The binder covers a patch of a eukaryotic glutathione peroxidase where loops meet helices. Tyrosine and proline rings offer nonpolar surface there, bordered by lysines, serines and backbone groups available for hydrogen bonding.

The target's sequence: MAAKDAVESKIASGKHVVVFSKSYCPYCSKTKSLLKELGVDFDVYELDTMDEGSDWQAYLGDKTGQRTVPSVFIGGKHIGGNSDLQALHKSGDLKKLLA

The starting design, an 86-residue minibinder: ESLEEAILNEAEKYVEKLGGITSPMKLFILVAKVAKMFLEGGHHHHHEEEIKEEDLNAKNFEDDERKHELYERLYERLVERLRRRQ

Co-folded model of the target and the binder:
């Protein structure tokens, strides 16, 4: 309920790239590093540091089918996790999405 | 008794042996490495490799992201166990 409104607001009204993350997660670390290397401006929500983080993660799972972090959105579209983002980078498609 | 309990028991032994791991990321990597040892089960060809603190870094962490949900659950259970032990 509150999580749906909050998450959708961040996806729709935030920066072009939005990353839902956990600070202890090495996959999240890799995703953030790639985006930084590419000079991308992005929002990060470290769910493990937020009281409502579990609720947001549950909603993201219901919305996208992916319960894990990182959960990456570009232009409001769910891209997937770190492996999905890395694959898009390797193929050259990530630059197209970021443009 | 379960596989997850066995993994958590082993991970706790490493935490104690290494003098208390305070980095959340190192704890996550530790539990993932221990889980991998149990799941891949190197019976006689895979020698017991002792996990050292230097092995617990994100740069060298390469694992199947599809197991992430398991590792996250194990990590959270490990943190809870450590909290209760004071």
């Amino acid at each position: 309920m509150a999580a749906k409104d909050a998450v959708e607001s961040k996806i729709a009204s935030g920066k072009h790239v939005v990353v839902f993350s956990k600070s202890y997660c090495p996959y999240c670390s890799k995703t953030k590093s790639l985006l930084k290397e590419l000079g991308v401006d992005f929002d990060v929500y470290e769910l493990d540091t937020m009281d409502e983080g579990s609720d947001w993660q549950a909603y993201l799972g219901d919305k996208t089918g992916q319960r894990t972090v990182p959960s990456v959105f570009i232009g409001g579209k769910h891209i997937g996790g770190n492996s999905d983002l890395q694959a898009l980078h390797k193929s050259g498609d990530l630059k197209k999405l970021l443009a | 008794e379960s596989l997850e309990e066995a993994i958590l028991n082993e991970a706790e032994k490493y935490v104690e042996k290494l003098g208390g791991i305070t980095s959340p990321m190192k704890l996550f990597i530790l539990v993932a490495k221990v889980a991998k040892m149990f799941l891949e089960g190197g019976h006689h060809h895979h020698h017991e490799e002792e996990i050292k603190e230097e092995d617990l870094n994100a740069k060298n962490f390469e694992d199947d992201e599809r197991k992430h949900e398991l590792y996250e659950r194990l990590y959270e259970r490990l943190v809870e166990r450590l909290r209760r032990r004071q």

At the start, M25, F28 and I29 in the binder's second helix together cover the target's Y24, P26 and Y27. A binder loop adds F61 and E65, and the third helix reaches the target's K22, Y24 and T68. Each mutant is made from the incumbent, the best design so far. All structures and outcomes here are computed rather than measured, so they may be mistaken.

## Positions 72 and 76

Is predicted binding diminished by E to D at position 72 with E to K at position 76? No, it is enhanced, and this mutant becomes the incumbent.

In the third helix, the shorter D72 keeps the salt bridge to target K22 and the hydrogen bond to target Y24, while its packing shifts from K22 to Y24. K76 replaces a salt bridge to K22 with a nearby like charge. That looks unfavorable, so the contacts do not fully explain the gain.

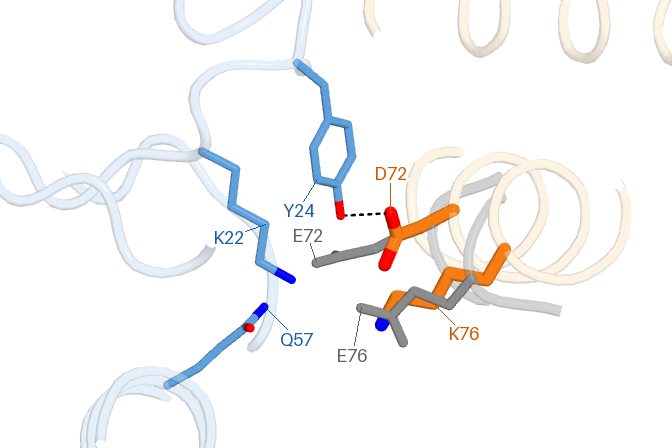
E to D at 72 and E to K at 76 near target K22 and Y24, with old side chains gray, new ones orange and target residues blue. These views use one predicted model apiece and draw its polar contacts as dashes; the description keeps to bonds found in a majority of the models.

## Positions 24 and 25

With P to A at position 24 and M to K at position 25, is the mutant expected to bind less or more avidly than the incumbent? Far less avidly.

In the second helix, A24 settles against target Y24. K25 hydrogen-bonds to target S29 but gives up methionine's contact with target P26, which binder A58 also loses. Uncovering that proline may be costly.

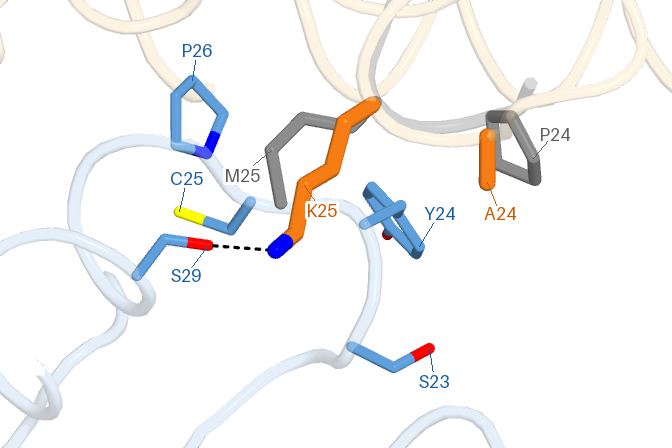
P to A at 24 and M to K at 25, beside target Y24, P26 and S29.

## Positions 28 and 64

What do F to D at position 28 and D to G at position 64 do to predicted affinity? They reduce it sharply.

The incumbent's F28 lies against target Y24, P26 and Y27, and its loop residue D64 makes a backbone hydrogen bond to Y27. The mutant cannot be placed reliably. A carboxylate probably suits those rings poorly, though glycine may also loosen the loop.

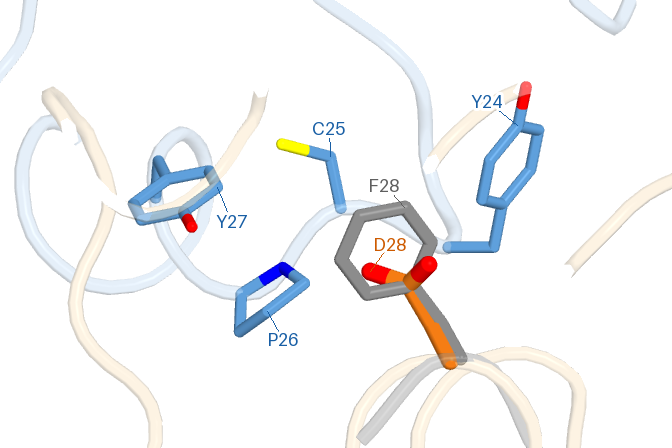
F to D at 28 near target Y24, P26 and Y27, with the mutant laid onto the earlier design's pose.

## Positions 25 and 61

Would M to Q at position 25 with F to D at position 61 give a better binder? No, a far worse one is predicted.

Q25 hydrogen-bonds to target S29 and the S23 backbone but leaves P26. In the loop, D61 loses phenylalanine's packing against target P26 and Y27, and binder F28 also slips off Y27. The new polar bonds apparently cannot repay the lost nonpolar contact.

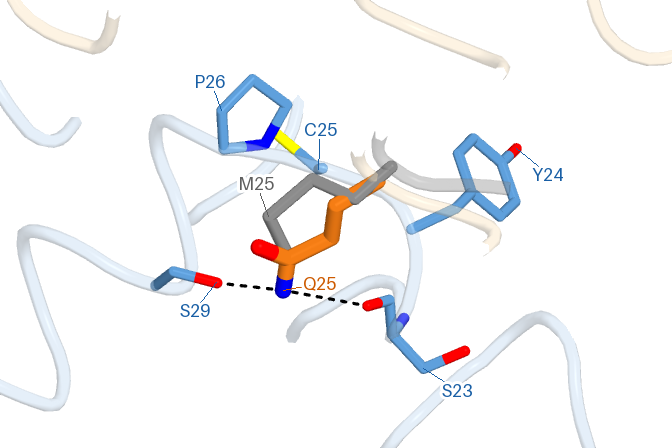
M to Q at 25, beside target S23, Y24, P26 and S29.

## Positions 25 and 65

Do M to L at position 25 and E to Q at position 65 make the modelled association less stable? Yes, much less stable.

L25 still touches target Y24 and P26 but misses S29. The loop's E65 rests against target Y27 and N82 and hydrogen-bonds to S83 and the N82 and S83 backbone; Q65 retains only the bond to the S83 side chain. An amide may replace the carboxylate poorly, but either change could be responsible.

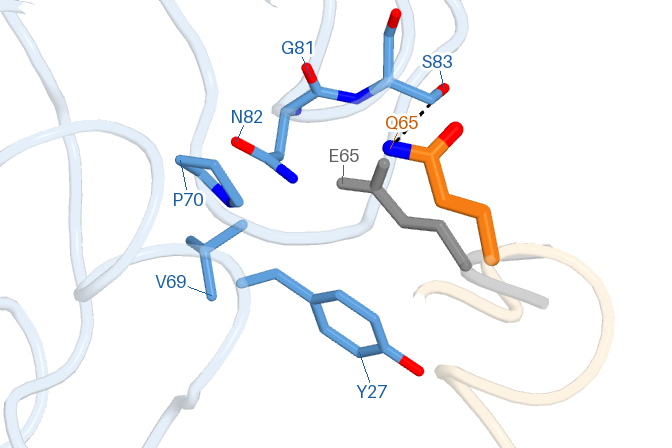
E to Q at 65, beside target Y27, N82 and S83.

## Position 25

Is computed binding diminished by M to N at position 25 alone? Yes, greatly diminished.

N25 hydrogen-bonds to target S29 and the Y24 backbone, but methionine's packing against Y24, P26 and S29 disappears. Binder A58, E65 and E69 lose contacts too. This isolated change suggests that the site prefers a long nonpolar side chain to a short polar one.

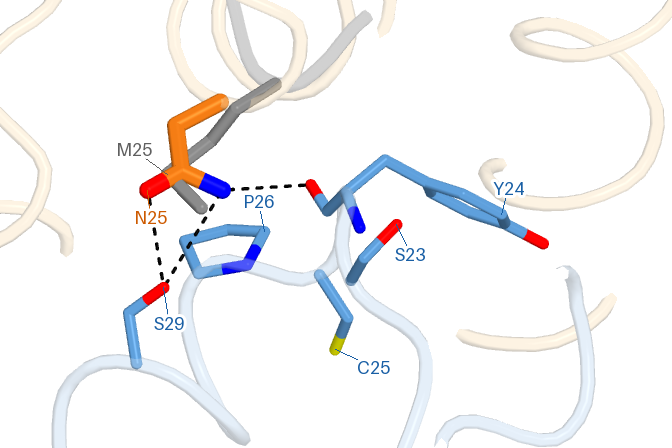
M to N at 25, beside target Y24, P26 and S29.

## Positions 64 and 68

Does the mutant with D to E at position 64 and H to R at position 68 bind less or more avidly? Much less avidly, by prediction.

H68, in the third helix, touches target Y27, T68 and V69 and hydrogen-bonds to the V69 backbone, while D64 bonds to Y27. No dependable arrangement emerges for the mutant. Arginine may be too long for this space, although its effect is not isolated.

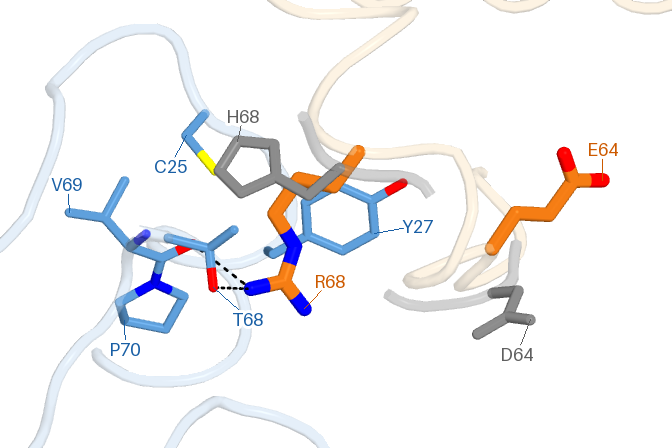
D to E at 64 and H to R at 68, near target Y27, T68 and V69.

## Position 58

What does A to V at position 58 do to expected affinity? It leaves it about the same, and the incumbent stays.

This loop residue trades contact with target P26 for contact with target K30, plausibly an even exchange.

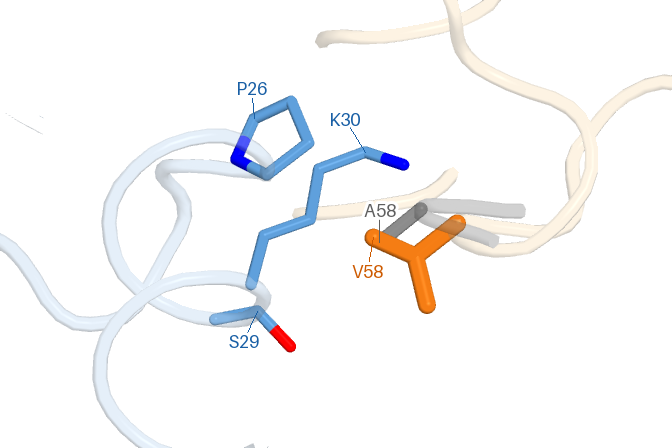
A to V at 58, near target P26 and K30.

## Position 63

Would ordering D to L at position 63 give you a better binder than the incumbent? Yes, a better one is predicted, and the change is carried forward.

D63 only grazes target Y27, whereas L63 makes a backbone hydrogen bond to it. Since leucine's side chain cannot form that bond, the benefit may come from how the loop sits.

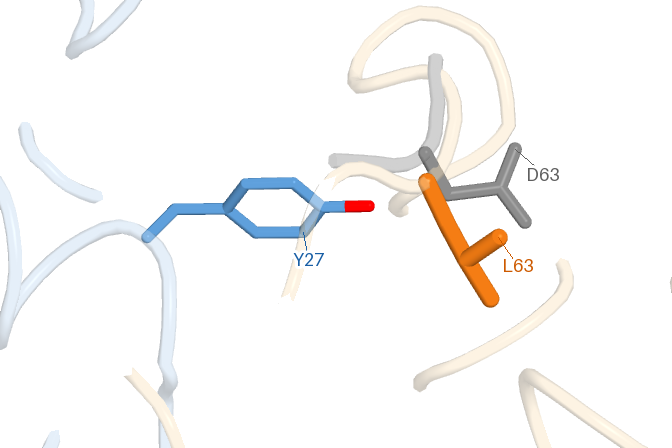
D to L at 63, near target Y27.

## Position 65

Does E to T at position 65 make the computed association less stable? Yes, far less stable.

The mutant has no trustworthy position on the target. Threonine is short and uncharged, and probably cannot reproduce glutamate's hydrogen bonds to target N82 and S83.

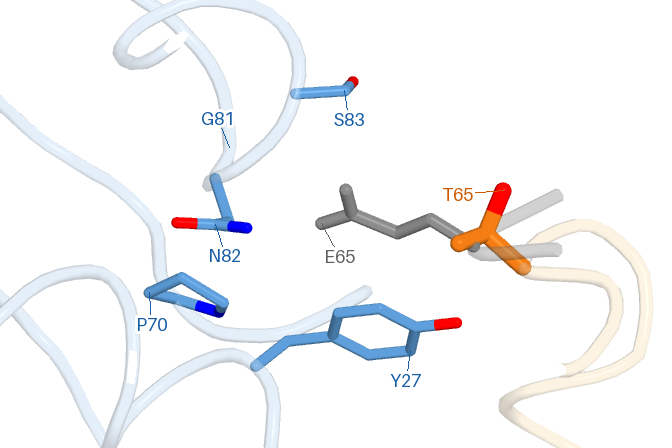
E to T at 65, beside target Y27, N82 and S83.

## Position 59

Is predicted binding diminished by K to D at position 59? Yes, severely.

Either loop residue merely brushes target K30. Elsewhere, binder L63 loses its bond to target Y27, while A58 gains a backbone hydrogen bond to target K30 and E65 gains packing against target S83. Reversing the charge may rearrange this acidic loop, but these mixed shifts do not explain so large a loss.

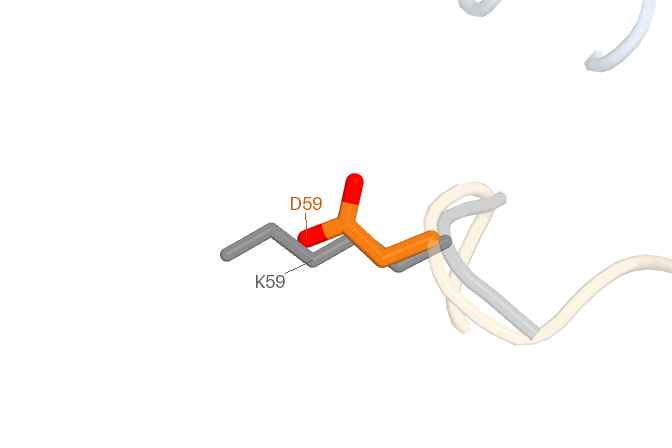
K to D at 59, with no target residue close enough to be drawn.

## Positions 25 and 75

With M to E at position 25 and Y to L at position 75, is modelled binding less or more avid? Far less avid.

In the incumbent, both M25 and the third helix's Y75 lean on target Y24. The mutant's placement is uncertain. A charge at 25, the loss of a ring at 75, or both may undermine that packing.

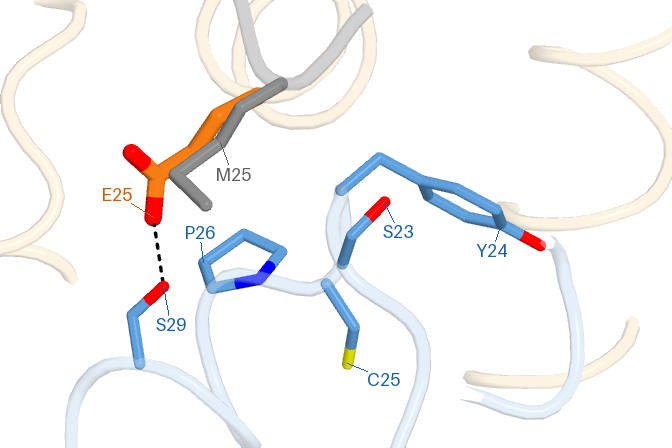
M to E at 25, beside target Y24, P26 and S29.

## Positions 63 and 75

What do L to F at position 63 and Y to F at position 75 do to computed affinity? They reduce it.

F75 keeps tyrosine's contact with target Y24, but F63 loses the backbone hydrogen bond to target Y27 and scarcely meets it. That points toward the loop, without ruling out a role for the missing hydroxyl at 75.

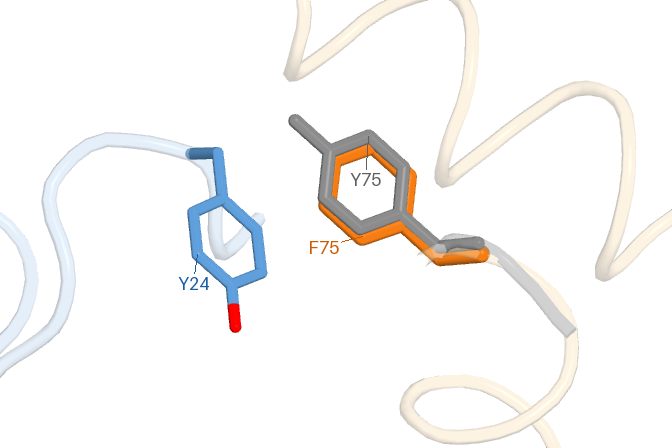
Y to F at 75, beside target Y24.

## Positions 28 and 64 again

Would F to Y at position 28 with D to G at position 64 give a better binder? No, the prediction is for a much worse one.

Y28 holds target Y24 and P26 but loses Y27, and binder E69 leaves target T68. G64 preserves the backbone bond to Y27. The added hydroxyl may fit poorly, or glycine may make the loop too flexible.

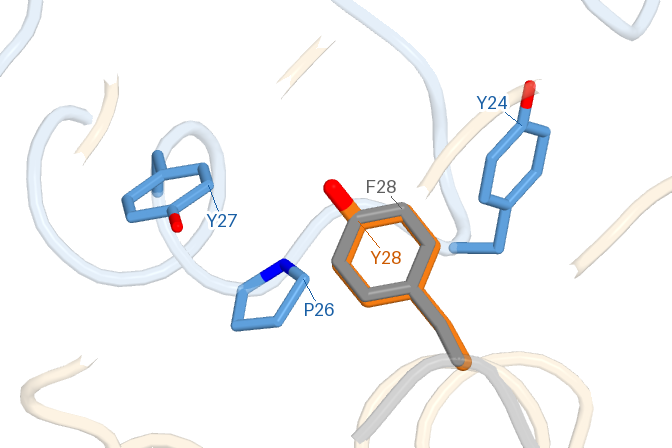
F to Y at 28, beside target Y24, P26 and Y27.

## Positions 28 and 63

Do F to W at position 28 and L to K at position 63 destabilize the predicted association? Yes, greatly.

No convincing complex emerges. Tryptophan may be too bulky where phenylalanine fits against target Y24, P26 and Y27, or lysine may disturb the loop's backbone bond to Y27.

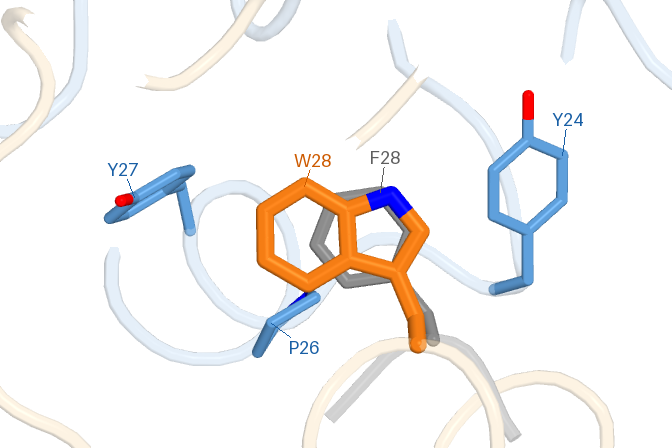
F to W at 28, beside target Y24, P26 and Y27.

## Positions 23 and 68

Is expected binding diminished by S to D at position 23 with H to A at position 68? No, it is enhanced, and this mutant becomes the incumbent.

Binder position 23, in a loop, has no lasting target contact before or after. A68 still touches target Y27 and T68 but gives up histidine's packing and hydrogen bond with V69, while binder E65 gains contact with target G81. A smaller residue may let the loop settle, though D23 could contribute indirectly.

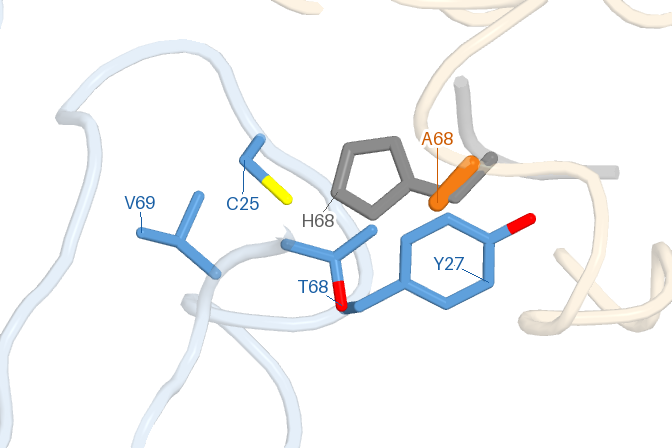
H to A at 68, beside target Y27, T68 and V69.

## Position 61

Does F to W at position 61 make binding less or more avid? Less avid, as modelled.

W61 still lies against target P26 and Y27, but packing against K30 replaces the backbone hydrogen bond to it. Binder L63 loses its bond to target Y27, and E65 leaves target G81, suggesting that the larger ring displaces the loop.

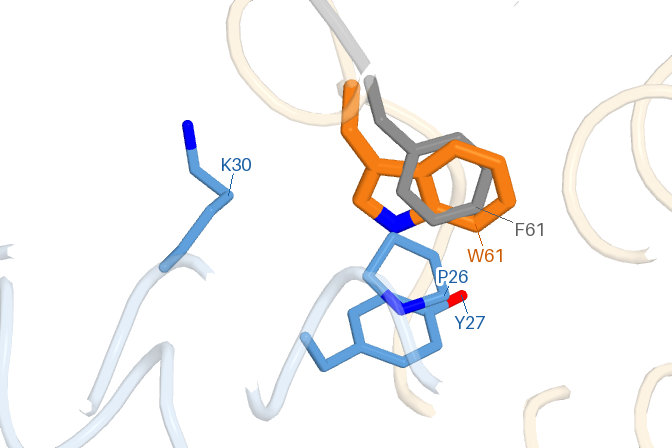
F to W at 61, beside target P26, Y27 and K30.

## What the target wants

The best design overall carries D23, L63, A68, D72 and K76. It is predicted to bind far better than the start, and its interface is modelled with confidence.

Its sequence: ESLEEAILNEAEKYVEKLGGITDPMKLFILVAKVAKMFLEGGHHHHHEEEIKEEDLNAKNFELDERKAELYDRLYKRLVERLRRRQ

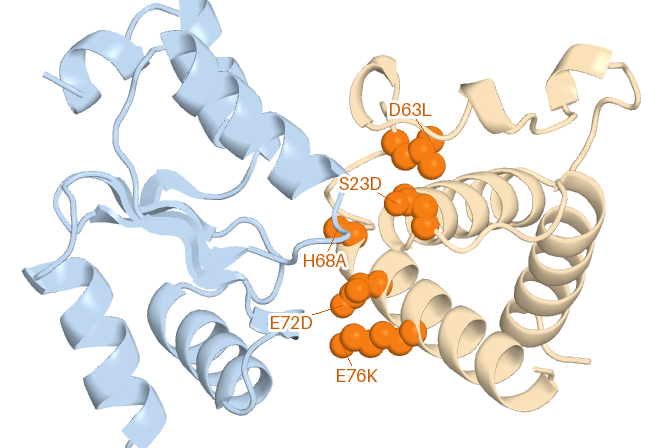
The whole final complex, with the target pale blue, the binder pale orange and side chains that differ from the start as orange spheres.

The predictions favor nonpolar cover over the target's Y24, P26 and Y27, supplied by methionine at binder position 25 and phenylalanines at 28 and 61. They also favor glutamate at 65 to hydrogen-bond with target N82 and S83, in a loop that has lysine at 59 and leucine at 63. In the third helix, the favored combination is a small residue at 68, aspartate at 72 facing target K22, and tyrosine at 75 against target Y24. The evidence for these helix positions, and for 28, comes only from paired changes.

The same predictions argue against polar replacements at 25, a larger ring at 61, a neutral residue at 65 and an acid at 59. More tentatively, they discourage replacing F28 or placing glycine at 64 or arginine at 68. Around the target's P26, they favor keeping nonpolar packing over trading it for hydrogen bonds.